Building an interface on a MarR family regulator

A tryptophan on one of the target's helices offers a broad ring for a binder to lie against, with acidic and hydrophobic residues nearby. The target is a MarR family transcriptional regulator from Actinomycetes, and the binder is a 67-residue minibinder with three helices.

Target sequence: MTTSLPLWQLSCFGFAELAESVQRTHSALSQKVAAMRTAGWVQTVVGDDARTRKVMLTDQTRRVVDRLAAEWRAAEAAVADLEAGIPYPLSQVVTDIERALERQSFHDRIAEKLAEDPAWD

Starting binder: ESLKEAAAELLLLVAAMEGAKRAKILYRFSRKAYENAESSSSSSSLSKVLRKIFESFIDRALRIMNQ

This is the structural model for those sequences.
């Protein structure tokens, strides 16, 4: 994504492009798009390839998307202010734990400890 | 189907485009706490704090969407 042309400012999004942008699997994205479509905030259209689907913001959503973007910018600043006043910023703690679990899953960490426990035999 | 669920996804879509990195992390984490609904009764509980943060994100987004 470039800073000069955000993805939602385009008329339509390809499903694969959108899944990468929001870091979801294709299957998970399909379920979430269905919820937004039911609310009337997005719609799906057939892409240039008949096997390809695209997501388009409805006029309702397009009229307010800049306000939602401004809301996120304000939320980011508010979180930064909130976290500056505490010794352990939650966003950093969450990030560090997620990275540690990428290196070794919680499941495997438990399995290692059980292998050390005589009662597990 | 709920309007809250749809708002939650629209917020994530917009957040991906704005680079609201810290806020996005708190949003996703607070959403998980809210969805589990198995809350502590304590006002100092982390779960209670996270649910309030998520509710704030959603309530504000819904106000914008429902102009």
């Amino acid at each position: 994504m470039t800073t000069s042309l955000p993805l939602w400012q385009l008329s339509c999004f390809g499903f694969a492009e959108l899944a990468e942008s929001v870091q979801r699997t294709h299957s998970a994205l399909s379920q979430k798009v269905a919820a937004m479509r039911t609310a009337g905030w997005v719609q799906t259209v057939v892409g240039d390839d008949a096997r390809t689907r695209k997501v388009m913001l409805t006029d309702q959503t397009r009229r307010v998307v800049d306000r939602l973007a401004a809301e996120w910018r304000a939320a980011e600043a508010a979180v930064a202010d909130l976290e500056a006043g505490i010794p352990y910023p939650l966003s950093q703690v969450v990030t560090d734990i997620e990275r540690a679990l990428e290196r070794q899953s919680f499941h495997d960490r438990i399995a290692e400890k059980l292998a050390e426990d005589p009662a597990w035999d | 189907e709920s309007l809250k669920e749809a708002a939650a996804e629209l917020l994530l879509l917009v957040a991906a485009m704005e680079g609201a990195k810290r806020a996005k992390i708190l949003y996703r984490f607070s959403r998980k706490a809210y969805e589990n609904a198995e809350s502590s009764s304590s006002s100092s509980s982390l779960s209670k704090v996270l649910r309030k943060i998520f509710e704030s994100f959603i309530d504000r987004a819904l106000r914008i969407m429902n102009q």

That tryptophan is target W72, which all three binder helices touch. Helices 1 and 3 also reach target W41 and L68, while helix 2 runs from target E76 toward V94. Every structure and outcome here is computed, and none is measured. Each round makes replacements in the best binder so far, called the parent sequence.

In round 1, the binder with A20S is predicted to outbind the parent sequence. In the loop before helix 2, alanine only rests on target W72. Serine keeps that contact, touches target E76 and hydrogen bonds to the W72 backbone, so its small hydroxyl probably helps anchor the loop. A20S is carried forward.

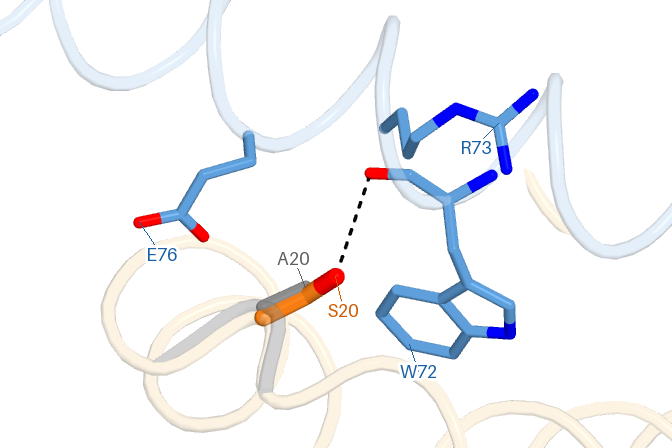
A20S beside target W72, R73 and E76, with the old side chain gray, the new one orange and target residues blue. Here and below, any dashes link polar atoms that lie close in one sampled model; some don't hold up in repeat predictions, and the text doesn't count them.

With E5K+F57W+R60P in round 2, predicted binding deteriorates sharply, and no reliable pose emerges. In the parent, E5 hardly reaches the target, F57 lies against target W72 and A75, and R60 pairs with target E71. Proline removes that charge and may distort helix 3, though its effect is not isolated.

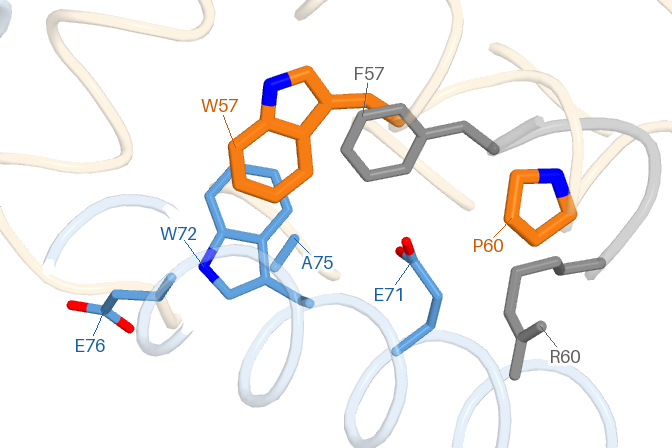
F57W and R60P with target E71, W72, A75 and E76.

In round 3, L11V+A61I+L62Y is predicted to make the binder bind far worse. Valine still touches target W72 but lacks leucine's backbone hydrogen bond to it. Position 61 remains marginal, and position 62 stays on target W41. Binder L10 loses target T61 and L68, suggesting that helix 1 sits less snugly.

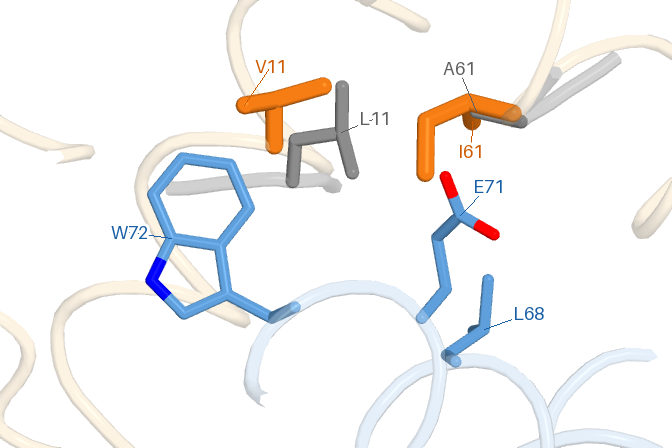
L11V and A61I with target L68, E71 and W72.

Round 4, L11T alone, is a large computed regression from the parent. Threonine keeps both the packing and the backbone bond at target W72, although binder A6 and F57 lose contacts. Threonine and valine are both shorter than leucine and branch near the backbone, which may suit this helical position poorly.

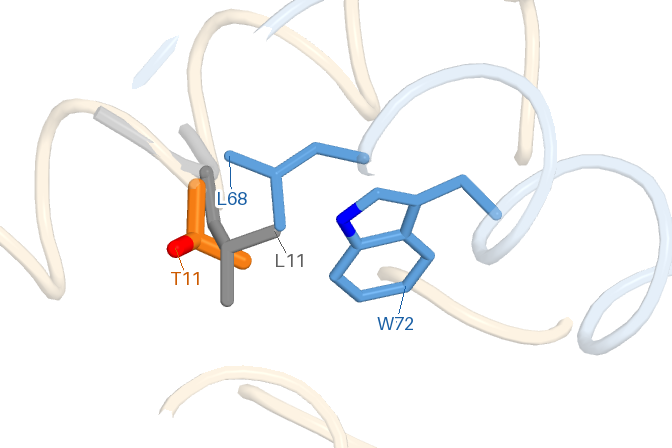
L11T with target L68 and W72.

Under F29E in round 5, predicted binding is essentially unaffected. This helix 2 position gives up packing on target V94 and brings a negative charge near target E98. Both changes look unfavorable, so the position appears tolerant. The parent stays as it is.

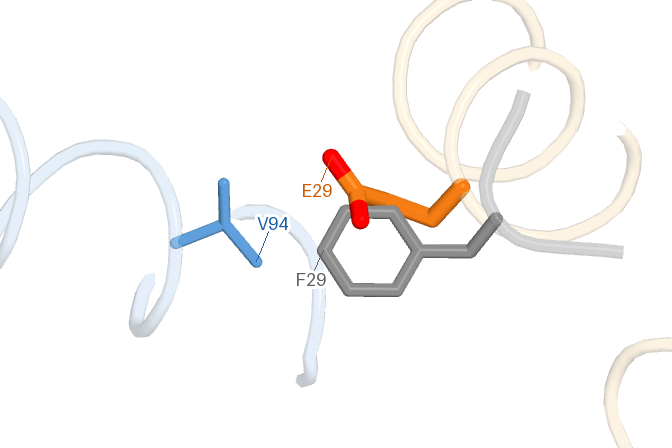
F29E with target V94.

In round 6, the S2W+L3E+V14A variant's predicted binding underperforms the parent's. The new tryptophan reaches target A35, A39 and W41, but glutamate at position 3 lets go of W41. Shortening binder V14 keeps target L68 while losing A69 and W72. The added bulk at the tip apparently cannot offset the lost hydrophobic packing.

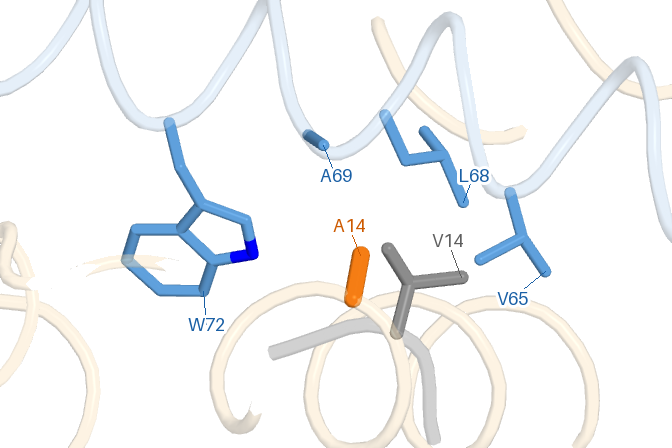
V14A with target V65, L68, A69 and W72.

In round 7, the binder with L13V+F57M+M65Y is predicted to fall far short of the parent, and its placement is uncertain. Originally L13 touches target F13, F57 covers target W72 and A75, and M65 nestles among target W41, T61, V64 and L68. A rigid tyrosine may fit there less easily than methionine, but any of the three could be responsible.

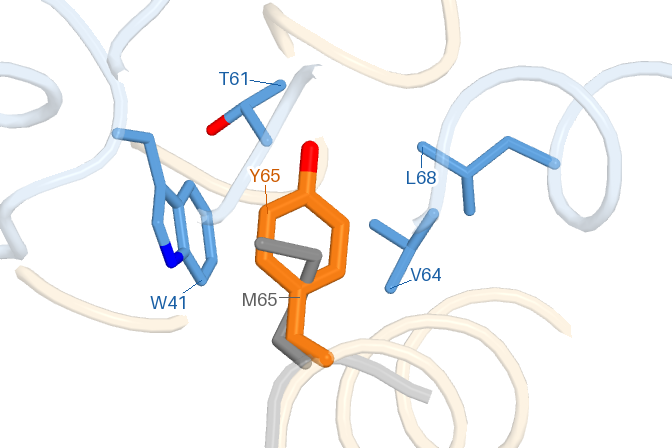
M65Y with target W41, T61, V64 and L68.

With M17R+L26Y+F29E in round 8, predicted binding improves. M17 has no lasting contact, whereas arginine lies against target W8 and F13 and hydrogen bonds to the target's C12 backbone. L26 touches only target V79; tyrosine adds L82, L90 and S91 and hydrogen bonds to E83. Binder R28 also pairs with target E98. Since F29E alone is neutral, the gain probably comes from one or both of the others, each combining a nonpolar surface with a polar tip. All three enter the parent.

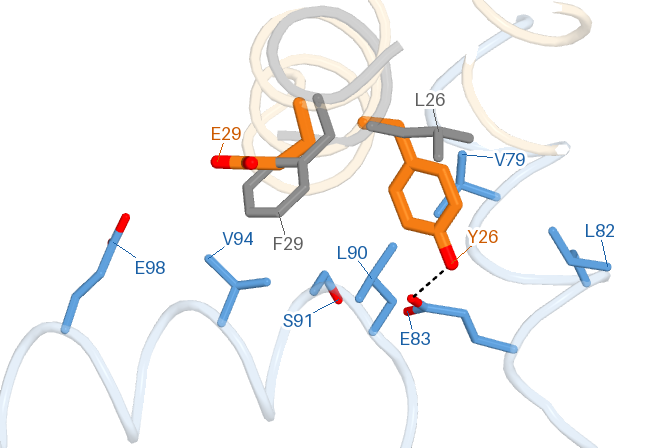
L26Y and F29E with target V79, L82, E83, L90, S91, V94 and E98.

In round 9, L3I+S20K+Y26N is predicted to make binding far worse, leaving no dependable model of the complex. Binder L3 normally touches target W41. Lysine removes the hydroxyl that bonds to the target's W72 backbone, and asparagine is probably too short to span target V79, E83 and L90 as tyrosine does.

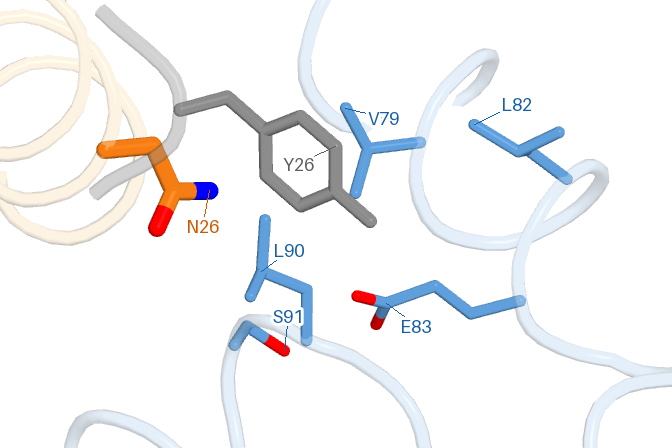
Y26N, laid onto the parent's pose, with target V79, L82, E83, L90 and S91.

Round 10, E9L+R17K+R22E, is a steep computed regression, with no convincing pose. Leucine cannot keep binder E9's salt bridge to target R24, and lysine lacks the flat end group of R17. At the start of helix 2, R22E puts an acid beside target E76, where repulsion is plausible.

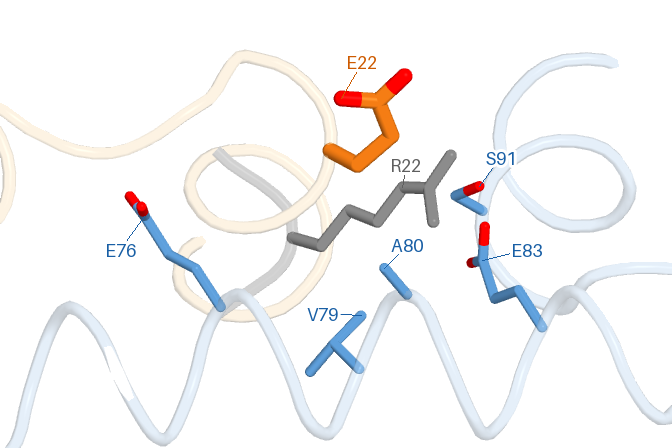
R22E with target E76, V79, A80, E83 and S91.

Under E9W+E18V+R60Y in round 11, predicted binding is far worse, and the binder finds no settled position. Each replacement removes a salt bridge: binder E9 with target R24, binder E18 with target R73, and binder R60 with target E71. These charged partners presumably favor opposite charges over hydrophobic bulk.

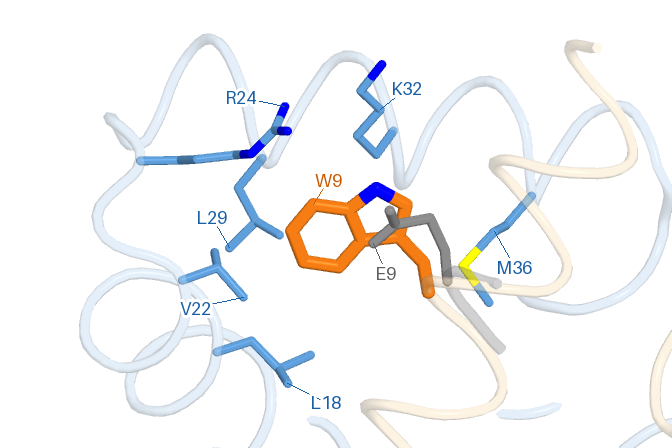
E9W with target L18, V22, R24, L29, K32 and M36.

In round 12, the L3N+R22L+I25R variant's predicted binding underperforms the parent's, and the pose shifts. Asparagine trades target W41 for A35. Leucine keeps the backbone bond to target E76 and touches V79, but loses packing on E76 and S91. Arginine only grazes target S91 and V94, where isoleucine sits closely. The shift makes the causes hard to separate.

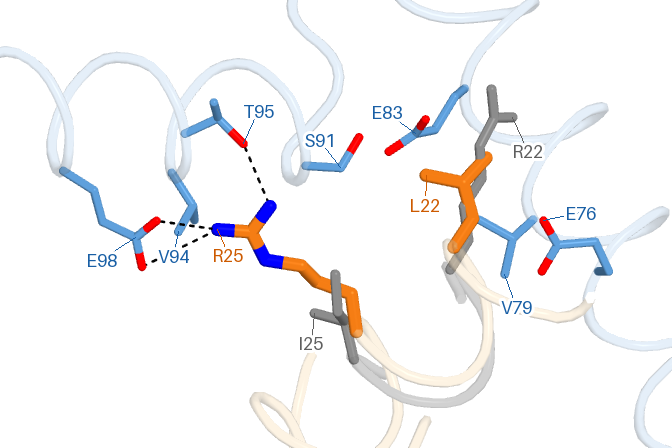
R22L and I25R with target E76, V79, E83, S91, V94, T95 and E98.

In round 13, the binder with E9D+R22M+I64M is predicted to trail the parent badly, with no trustworthy pose. Aspartate shortens the reach toward target R24, and methionine at 22 removes a positive charge beside target E76. Replacing I64 may also disturb its fit against target V64, R67, L68 and E71.

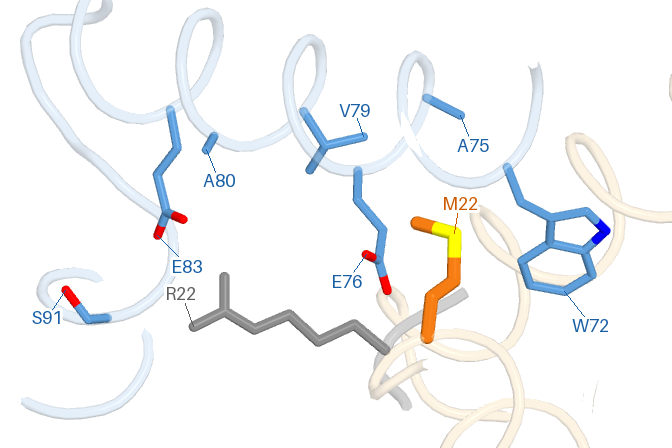
R22M with target W72, A75, E76, V79, A80, E83 and S91.

With R22H+I25V+R31Y in round 14, predicted binding deteriorates greatly. Histidine hydrogen bonds to target E76 but misses V79, and binder R28 loses its pairing with target E98. Yet valine retains target S91 and V94, and tyrosine turns a like-charge encounter with target R24 into a hydrogen bond. The contacts do not explain so large a drop.

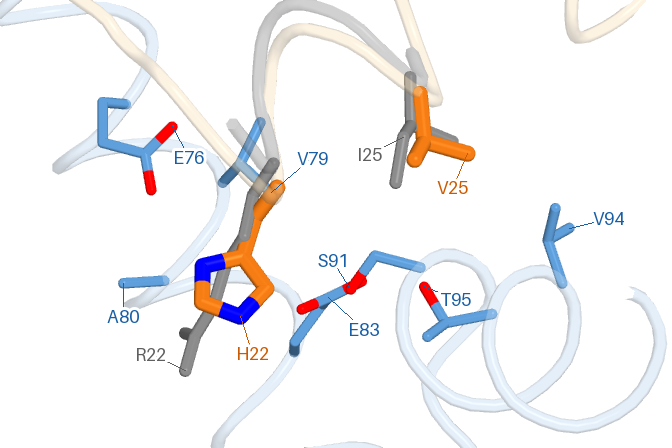
R22H and I25V with target E76, V79, A80, E83, S91, V94 and T95.

In round 15, E1M+A15S+I25T is predicted to make the binder bind better. Methionine gives the previously free N-terminus a hydrophobic contact with target A35 and M36, which binder A6 gives up. Serine stays on target W72, and threonine keeps target S91 but loses V94. Binder L13 gains target L57, and binder R28 bonds to target Q23. No single replacement can be credited, and all three are carried forward.

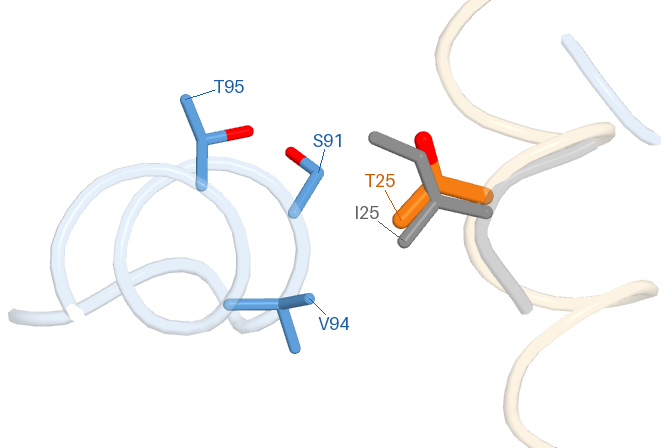
I25T with target S91, V94 and T95.

Round 16, L10G, is a large computed regression from the parent. Leucine in helix 1 fills the space among target M36, W41, T61 and L68, while glycine scarcely reaches L68. Binder M1, L3 and E9 lose contacts too. Glycine probably both empties a hydrophobic pocket and loosens the helix.

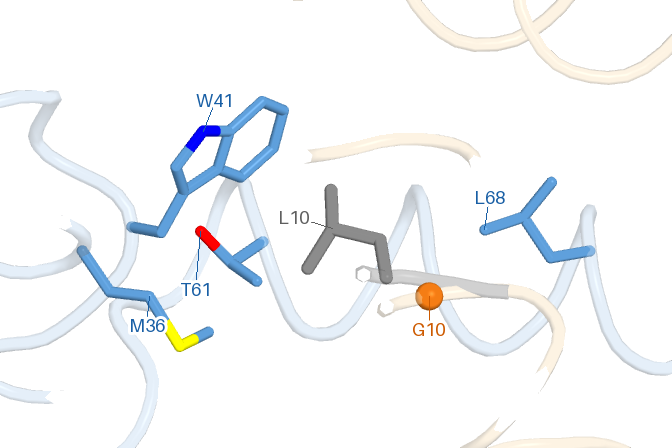
L10G with target M36, W41, T61 and L68.

Under L3I+E9D+Y26S in round 17, predicted binding is far worse. Isoleucine keeps target W41 and adds A35 and A39. Aspartate preserves the salt bridge to target R24 but leaves K32 and M36. Serine loses tyrosine's bond to target E83 and barely reaches V79 and L90. The two shorter side chains are likely contributors, though neither is tested alone.

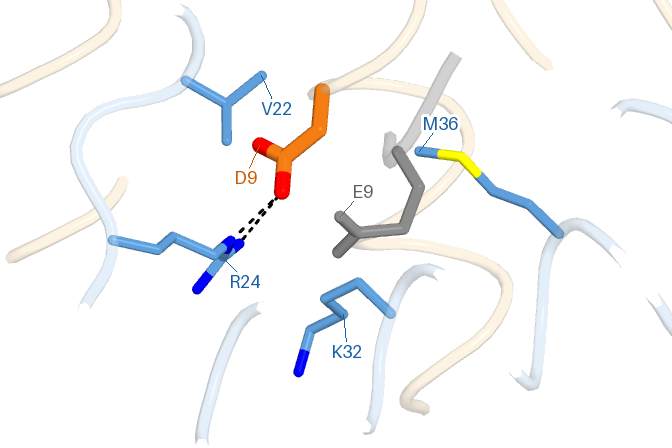
E9D with target V22, R24, K32 and M36.

The best design overall comes from round 15 and carries E1M+A15S+M17R+A20S+I25T+L26Y+F29E. It is predicted to bind far better than the starting binder, and its interface is modelled with confidence.

Final binder: MSLKEAAAELLLLVSAREGSKRAKTYYRESRKAYENAESSSSSSSLSKVLRKIFESFIDRALRIMNQ

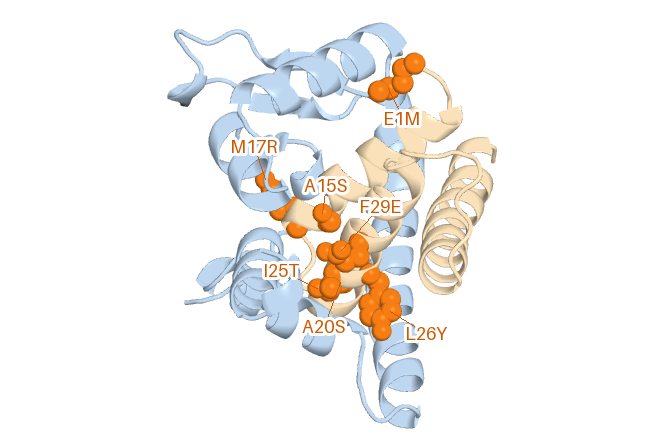
The final complex, with the target pale blue, the binder pale orange and side chains that differ from the start as orange spheres.

The predictions favor a binder that surrounds target W72 and fills the hydrophobic patch between target W41 and L68. Single replacements give the firmest evidence: leucine at binder position 10 for that patch, leucine at 11 against W72, and serine at 20 to bond with the W72 backbone.

Combined replacements suggest, less firmly, arginine at binder position 17 against target F13 and tyrosine at 26 across target V79, E83 and L90. They also favor keeping hydrophobic L3, V14, F57, I64 and M65 on the binder, along with its charged E9, E18, R22 and R60, which face target R24, R73, E83 and E71 respectively. Position 29 tolerates either phenylalanine or glutamate. The predictions argue against glycine at 10, short branched residues at 11, small residues at 26, and giving up the matched charges around the hydrophobic center.